# Designing a minibinder against ribosomal protein uS8

How can a small helical protein grip a surface that mixes positive charges, negative charges and short nonpolar side chains, many of them on loops? That is the problem posed by this site on the bacterial small ribosomal subunit protein uS8. All structures and binding effects here are predicted by computation, not measured.

Target sequence: MNDRISDLLARLQNGIIARKETINVPVTKGNKGVLDILKREEMINGYENDPEDVTMFRVTYMYTDGEPEVSKFVRISKPGLRKYVTAKDIKPVMNGRGISIISTSQGLMSGAVAKSKKLGGELICEIW

Starting binder, 64 residues: GMTYEELREAVKEQYYSDPEFHEGLGKILNDFVNNNPDIDLEELFARLREMAIEFYQEWEKEHQ

Predicted complex (target, then binder):
């Protein structure tokens, strides 16, 4: 019922706006999937289980020359209006400077990975 | 025995001081999350807390 991915994206966006070094987000499979993709794409420095609260990940942002590597998190598919794409229709985000995240039968992955695997799915968000 | 709060503080202390404990705890929690995609959030959090304590207690049994 609740849109956990929208909550994650909002937390991530708010932390960038506030120029925080770290933020906390709930330990869930969906959030972990998104964070794994962001780490692989070098859009965050990483994340770890927060020993102060094991129900939370502590996410460390990546800043280069004082500027965040990622600046925008946009939810695309919403519970009230889902958006699906075929592998063929997956397009680059910001001319390749950003990524999309697709929910496929094999889990969450970037649009580039989904396309290379010829998998379509639900277009969850775009991040740049 | 130790209270929940004492156990939670013990887990935190061990996590920061012992890289092997840190890695092992992370793996156990993350594996559970990956294997339980449809779990209710409140139940998930309760289970994560329990698993952290159980992992610490088993860790202590392995030390003299």
């Amino acid at each position: 019922m609740n849109d956990r991915i929208s909550d994650l994206l909002a937390r991530l966006q708010n932390g960038i706006i506030a120029r925080k070094e770290t933020i906390n987000v709930p330990v869930t499979k969906g959030n972990k999937g998104v964070l794994d993709i962001l780490k692989r794409e070098e859009m965050i420095n990483g994340y770890e289980n927060d020993p102060e609260d094991v129900t939370m990940f502590r996410v460390t942002y990546m800043y280069t020359d004082g500027e965040p590597e990622v600046s925008k998190f946009v939810r695309i598919s919403k519970p009230g209006l889902r958006k699906y794409v075929t592998a063929k229709d997956i397009k680059p985000v910001m001319n390749g400077r950003g990524i999309s995240i697709i929910s496929t039968s094999q889990g969450l992955m970037s649009g580039a990975v989904a396309k290379s695997k010829k998998l379509g799915g639900e277009l969850i968000c775009e991040i740049w | 025995g130790m209270t929940y709060e004492e156990l939670r503080e013990a887990v935190k202390e061990q996590y920061y001081s012992d890289p092997e404990f840190h890695e092992g705890l992370g793996k156990i929690l993350n594996d559970f999350v990956n294997n339980n995609p449809d779990i209710d959030l409140e139940e998930l959090f309760a289970r994560l807390r329990e698993m952290a304590i159980e992992f610490y207690q088993e860790w202590e049994k392995e030390h003299q």

Each mutant is made from and compared with the parent, meaning the best design so far. Swaps always refer to binder residues.

## Contacts along the three helices

Problem 1. Binder Tyr16 rests on target Pro51, while binder Asn30 lies against target Lys32 and hydrogen-bonds to target Asn49. What do Y16Q and N30E do?

Solution. Predicted affinity falls, and the mutant has no reliable bound position. Losing the aromatic ring, changing a neutral amide to a longer acid, or both may be responsible. The parent stays.

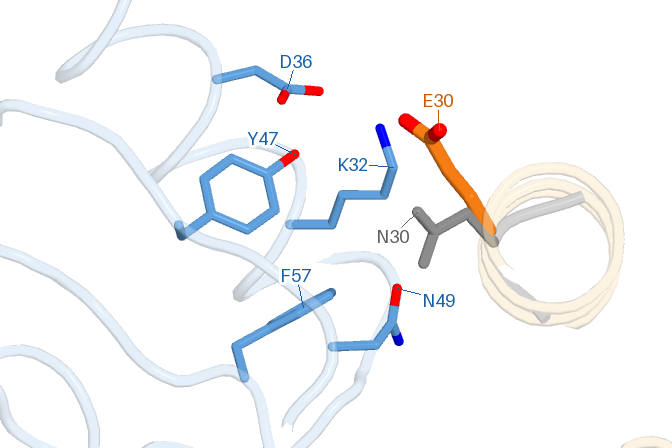
N30E is overlaid on the parent's pose near target Lys32, Asp36 and Asn49, with the old side chain gray, the new one orange and target residues blue. In every panel, a dashed line is a polar contact in that particular model; the discussion ignores those that don't recur across predictions.

Problem 2. On helix 2, binder His22 grazes target Glu48, and binder Leu29 meets target Val54. How does a mutant with H22L and L29A fare?

Solution. It is dropped, with lower predicted affinity and an uncertain placement. Alanine is probably too short to reach the valine, although the two swaps cannot be separated.

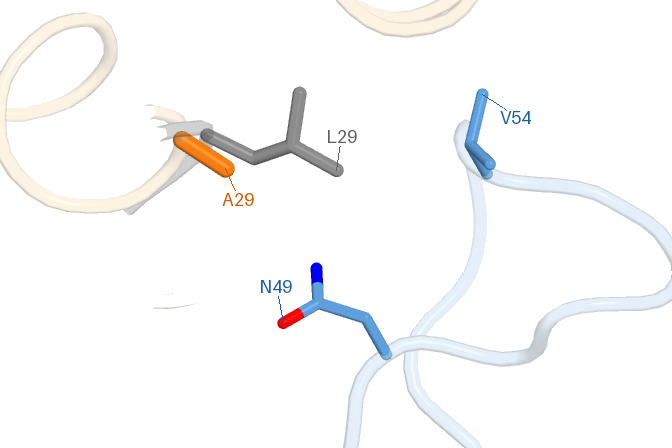
L29A is laid onto the parent's pose beside target Asn49 and Val54.

Problem 3. On helix 3, binder Leu41 contacts target Arg4, and binder Leu48 contacts target Val27. What follows from L41V and L48A?

Solution. Predicted affinity falls, no dependable complex emerges, and the parent stands. Both swaps shorten nonpolar side chains, which plausibly leaves gaps between this helix and the target.

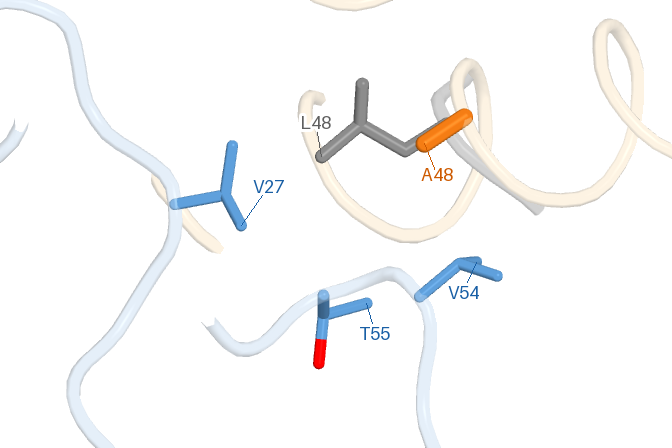
L48A is superimposed on the parent's pose near target Val27, Val54 and Thr55.

Problem 4. Binder Tyr15 covers target Pro51 and hydrogen-bonds to the backbone of target Asn49. Binder Arg49 leans on target Thr55. What is the effect of Y15Q with R49L?

Solution. The pair lowers predicted affinity and is discarded. The binding mode is unresolved, but polar glutamine may be a poor cover for the proline ring.

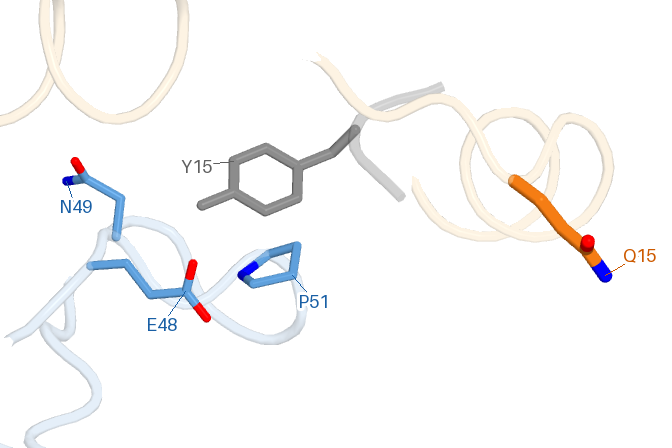
Y15Q is overlaid on the parent's pose by target Glu48, Asn49 and Pro51.

Problem 5. Y15H replaces the same tyrosine, and P37W replaces a loop proline that only brushes target Lys29. Which way does the prediction move?

Solution. Predicted affinity falls, and neither swap is kept. With no trustworthy pose, the cause is open: histidine offers less nonpolar surface than tyrosine, and removing proline may loosen the binder's loop.

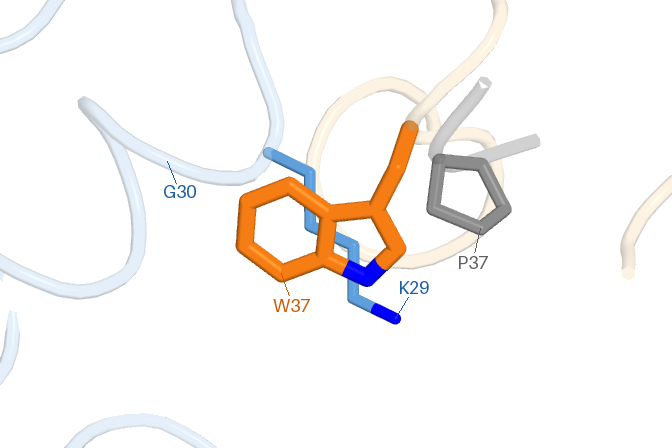
P37W is placed on the parent's pose near target Lys29 and Gly30.

Problem 6. Binder Asn34 hydrogen-bonds through its backbone to target Lys29, and binder Ile39, in the loop, just reaches target Arg4. What comes of N34S and I39V?

Solution. The mutant loses predicted affinity, cannot be placed with confidence and is set aside. The old contacts do not explain this, since serine could make the same backbone bond.

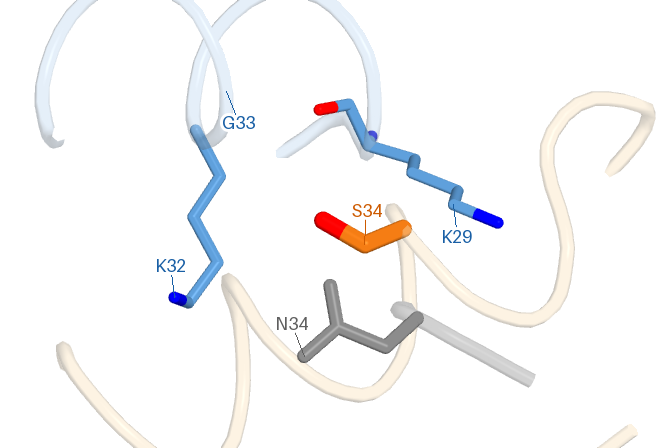
N34S is laid onto the parent's pose beside target Lys29 and Lys32.

Problem 7. Binder Tyr15 meets target Asn49 and Pro51, and binder Val33 meets target Thr28 and Lys29. Binder Leu41 and Arg49 touch target Arg4 and Thr55, respectively. What happens with Y15H, V33M, L41W and R49D?

Solution. Predicted affinity falls, leaving the parent in place. No clear complex forms in the model. Added bulk or the charge reversal could interfere, but no single swap can be blamed.

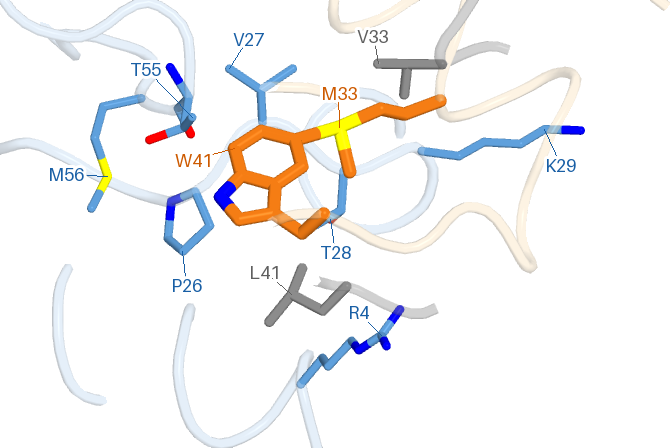
L41W and V33M are overlaid on the parent's pose near target Arg4, Thr28 and Lys29.

Problem 8. Y15F removes the hydroxyl from the tyrosine bonded to target Asn49, and A52I enlarges an alanine touching target Val54. What is the result?

Solution. Predicted affinity falls, the pose is uncertain, and both swaps are dropped. Phenylalanine cannot make the side-chain hydrogen bond, and branched isoleucine may crowd the valine; either could matter.

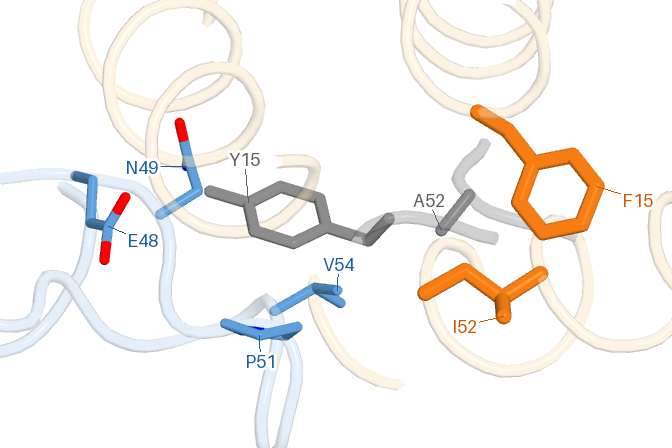
Y15F and A52I are superimposed on the parent's pose near target Asn49, Pro51 and Val54.

## The target's basic patch and Pro51 loop

Problem 9. Binder Val11 has no lasting target contact, and binder Asn34 has its backbone bond to target Lys29. What do V11I and N34D do?

Solution. Predicted affinity rises, and this mutant becomes the parent. Binder Asp34 keeps the backbone bond and now lies against target Lys32, forming a salt bridge. Binder Tyr4 also gains packing and a hydrogen bond to the backbone of target Val54. Charge pairing is a likely contributor, and one that serine could not offer, though Ile11 may help by adjusting helix 1.

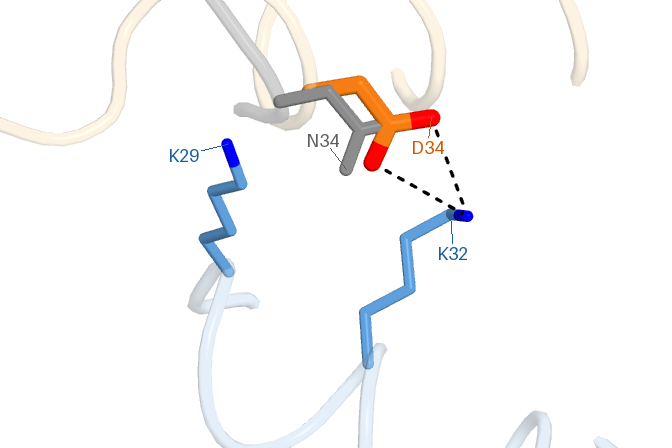
N34D is shown with target Lys29 and Lys32.

Problem 10. In this parent, binder Tyr15 sits on target Pro51 and hydrogen-bonds to target Glu48 and the Asn49 backbone. Binder Leu41 only skims target Arg4 and Thr28. How do Y15M and L41D fare?

Solution. Predicted affinity rises sharply, and both swaps carry forward. Binder Met15 lies against target Asn49 and Pro51, while binder Asp41 forms a salt bridge with target Arg4. Binder Tyr16 gains a hydrogen bond to target Glu52, binder His22 shifts its hydrogen bond from target Glu48 to the Asn49 backbone, and binder Tyr4 lets go of target Val54. A flexible nonpolar chain probably suits the proline, and an acid the basic patch, but their shares are unknown.

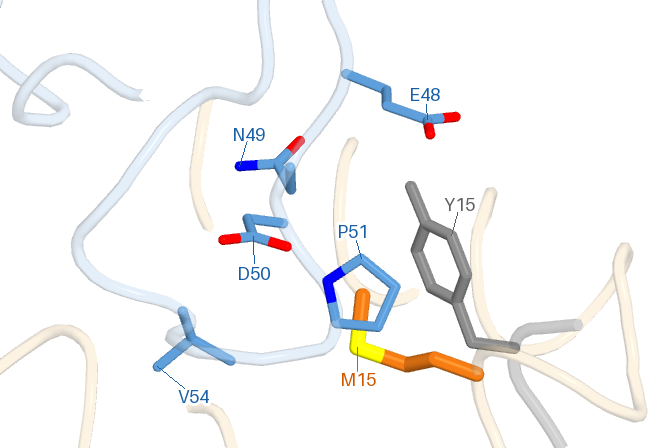
Y15M appears among target Glu48, Asn49, Pro51 and Val54.

Problem 11. Binder Lys12 contacts target Pro51 and forms a salt bridge with target Glu52. Binder His22 touches target Glu48, Pro51 and the Asn49 backbone. Binder Ala10 and Ile28 make no steady contact. What follows from A10P, K12A, H22R and I28V?

Solution. Predicted affinity rises, so all four enter the parent. Binder Ala12 still touches target Pro51 and Glu52, without the bridge, and binder Arg22 merely grazes target Glu48. These local losses do not explain the gain. Binder Tyr4 and Leu29 regain contact with target Val54, so the helices may be settling more favorably around that loop.

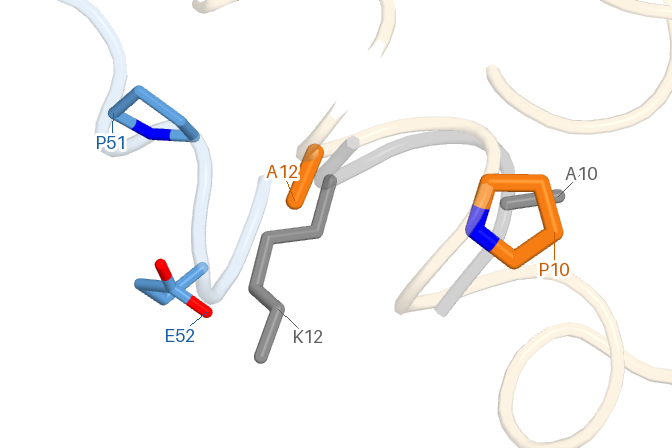
K12A and A10P are shown with target Pro51 and Glu52.

Problem 12. Binder Phe45 lies against target Pro26 and Thr55, while binder Ser17 has no steady target partner. What is the effect of S17A and F45P?

Solution. The pair raises predicted affinity and is carried forward. Binder Pro45 retains only the Thr55 contact, while binder Leu29 and Val33 pick up target Asn49 and Lys32, respectively. Binder Asp41 loses its bridge to target Arg4, pairing in this model with target Lys29, and binder Asp34 approaches the like-charged target Asp36. Proline usually strains a helix, but here a change in seating may outweigh the costs.

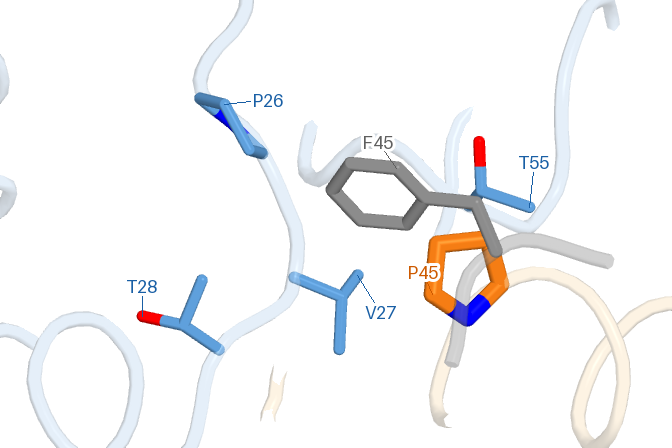
F45P is drawn beside target Pro26, Val27, Thr28 and Thr55.

## Helix 1 and the target's Glu52

Problem 13. Binder Ala12 touches target Pro51 and Glu52, and binder Met15 rests on that same proline. What happens with A12K and M15Q?

Solution. Predicted affinity falls, and the parent is retained. Binder Lys12 restores the salt bridge to target Glu52, and binder Gln15 touches target Pro51 and hydrogen-bonds to its backbone. However, position 12 leaves the proline, and binder Leu48 leaves target Thr55. The new polar bonds, which compete with water, may not repay the lost nonpolar contact.

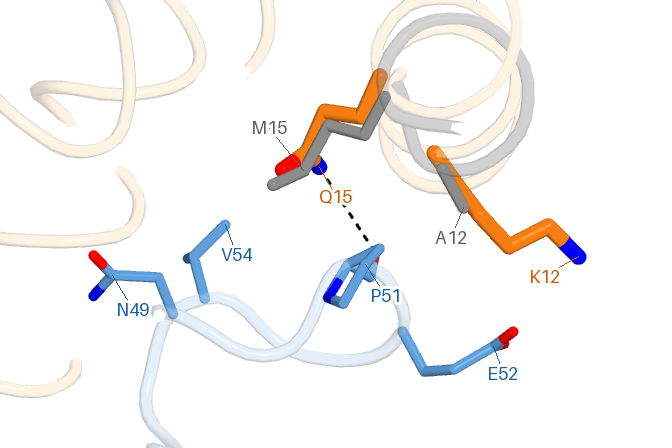
M15Q and A12K appear with target Asn49, Pro51, Glu52 and Val54.

Problem 14. Binder Arg8 hydrogen-bonds to the backbone of target Glu52, and binder Glu42 hardly reaches target Arg4. How do R8E and E42H fare?

Solution. Predicted affinity falls, so neither stays. Binder His42 gains a hydrogen bond to target Arg4, but binder Glu8 loses the backbone bond and binder Ala12 slips off target Pro51. Glutamate cannot donate as arginine does, and the acidic loop may also repel it.

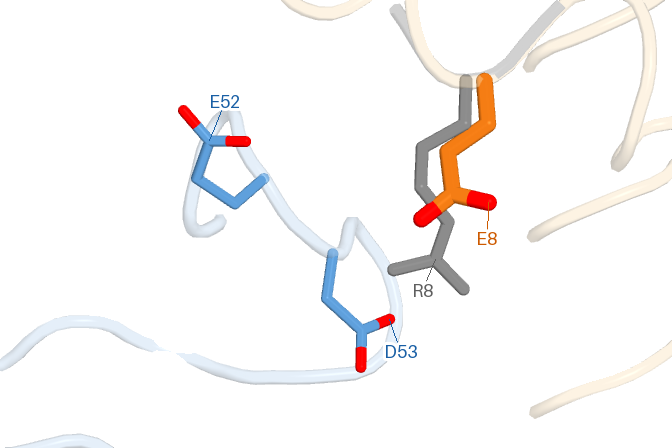
R8E is shown near target Glu52 and Asp53.

Problem 15. Binder Met15 and Tyr16 cover target Pro51, the tyrosine also bonding to target Glu52. Binder Pro37 brushes target Lys29. Binder Asp41 touches target Thr28 and holds that lysine by a salt bridge and a hydrogen bond to its backbone. What do M15W, Y16R, P37Q and D41Q do?

Solution. Together they lower predicted affinity and are discarded. Binder Trp15 adds contact with target Glu48, binder Arg16 bridges to target Glu52 but leaves the proline, and binder Gln37 engages target Lys29. Binder Gln41 keeps the hydrogen bond without the salt bridge. Binder Val33 and Ile39 lose target Lys29, and binder Leu44 loses target Thr28. These losses plausibly outweigh the additions.

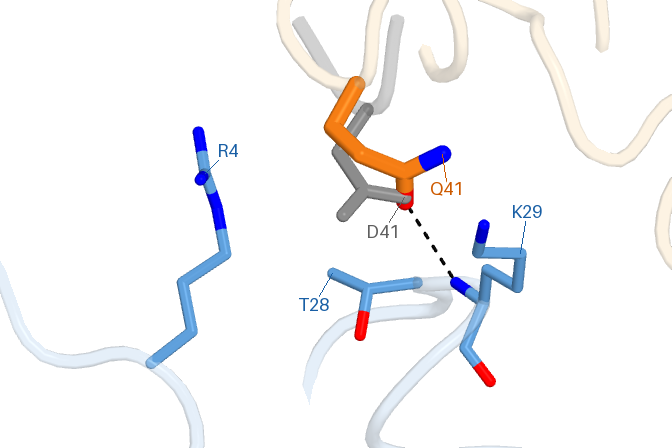
D41Q is drawn with target Arg4, Thr28 and Lys29.

## Helices 2 and 3 around the target's Thr28 and Thr55

Problem 16. Binder Asp41 engages target Thr28 and Lys29, and binder Pro45 meets target Thr55. What comes of D41L with P45N?

Solution. Predicted affinity falls, and the parent stands. Binder Asn45 still meets the threonine, but binder Leu41 only skims target Arg4 and Thr28, and several helix 2 contacts shift. Losing the acid is a likely cause, consistent with D41Q, although neither mutant isolates it.

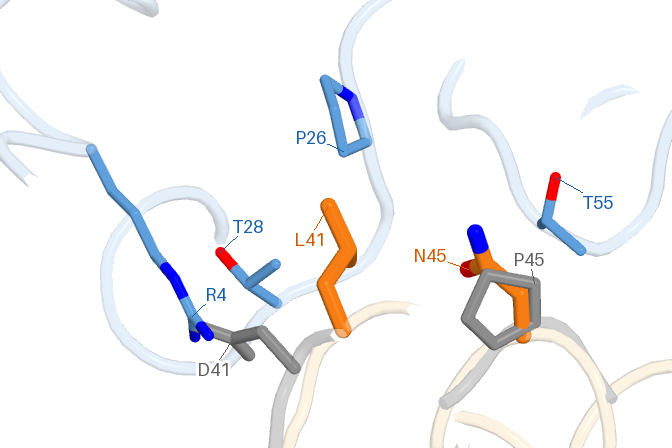
D41L and P45N appear near target Arg4, Thr28 and Thr55, with the parent laid onto the mutant's pose.

Problem 17. Binder Arg22 grazes target Glu48, and binder Val33 sits against target Lys29 and Lys32. Which way do R22M and V33M move the prediction?

Solution. Predicted affinity falls, and the mutant is dropped. Binder Met22 reaches target Glu48 and Pro51, and binder Met33 reaches target Val27 and Lys32. Meanwhile binder Asn30 loses target Lys32 and Asn49, and binder Arg8 loses its bond to target Glu52. The longer chain at 33 may displace its neighbors.

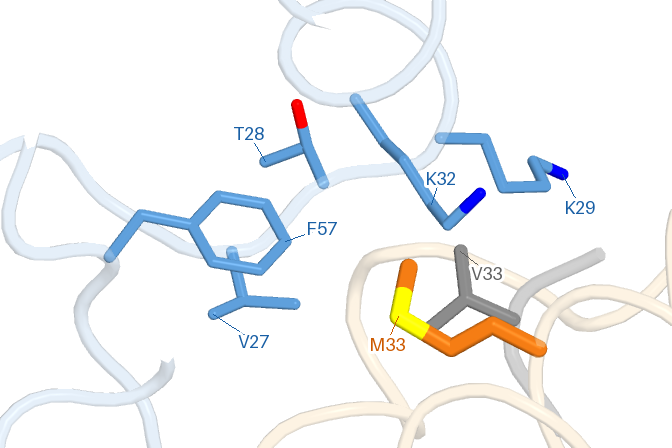
V33M is shown among target Val27, Lys29, Lys32 and Phe57.

Problem 18. Binder Leu44 presses on target Thr28, and binder Arg49 on target Thr55. What is the effect of L44D and R49K?

Solution. Predicted affinity falls steeply, and the parent remains. Binder Lys49 keeps the threonine contact, but binder Asp44 finds no stable partner. Binder Asp41 also leaves target Thr28, and binder Ile39 loses its backbone bond to target Lys29. This pattern suggests that a charge in leucine's place unsettles the region, though R49K may contribute.

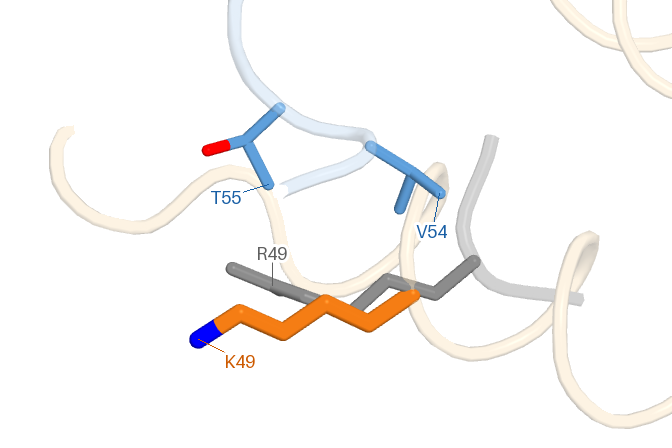
R49K is drawn beside target Val54 and Thr55.

## The whole interface

The best design is the mutant from Problem 12, whose predicted affinity is far above that of the starting binder. It carries A10P, V11I, K12A, Y15M, S17A, H22R, I28V, N34D, L41D and F45P.

Final sequence: GMTYEELREPIAEQMYADPEFREGLGKVLNDFVDNNPDIDDEELPARLREMAIEFYQEWEKEHQ

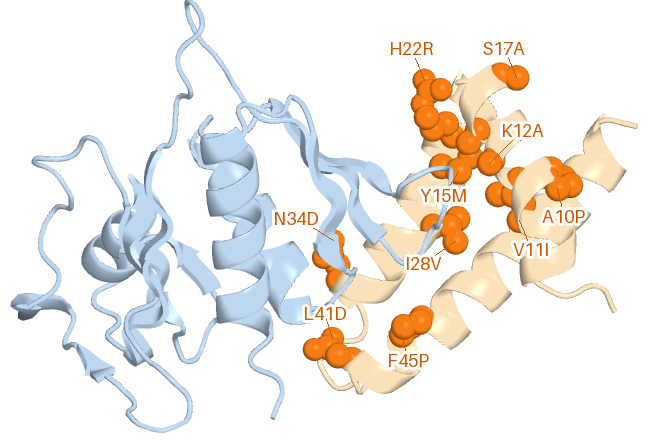
The final complex shows the target in pale blue and the binder in pale orange, with side chains that differ from the start as orange spheres.

Because every mutant combines swaps, preferences at single positions are inferences. At the target's basic patch, the predictions favor short acids: binder Asp34 facing target Lys32, and binder Asp41 facing target Lys29. Binder Asn30, compact Val33 and the Ile39 backbone support them.

Around target Pro51 and Glu52, the predictions favor a binder with small Ala12, flexible nonpolar Met15 and aromatic Tyr16, with its Arg8 and Tyr4 bonding to the loop's backbone. Along target Val27, Thr28, Val54 and Thr55, they favor close nonpolar contact from binder Leu29, Leu44, Pro45, Leu48 and Ala52, with binder Arg49 retained.

The predictions argue against shortening those leucines, enlarging binder position 33, removing the acid at 41, or placing an acid at 8 or especially 44. An extra salt bridge or hydrogen bond is not favored when it costs the packing around it.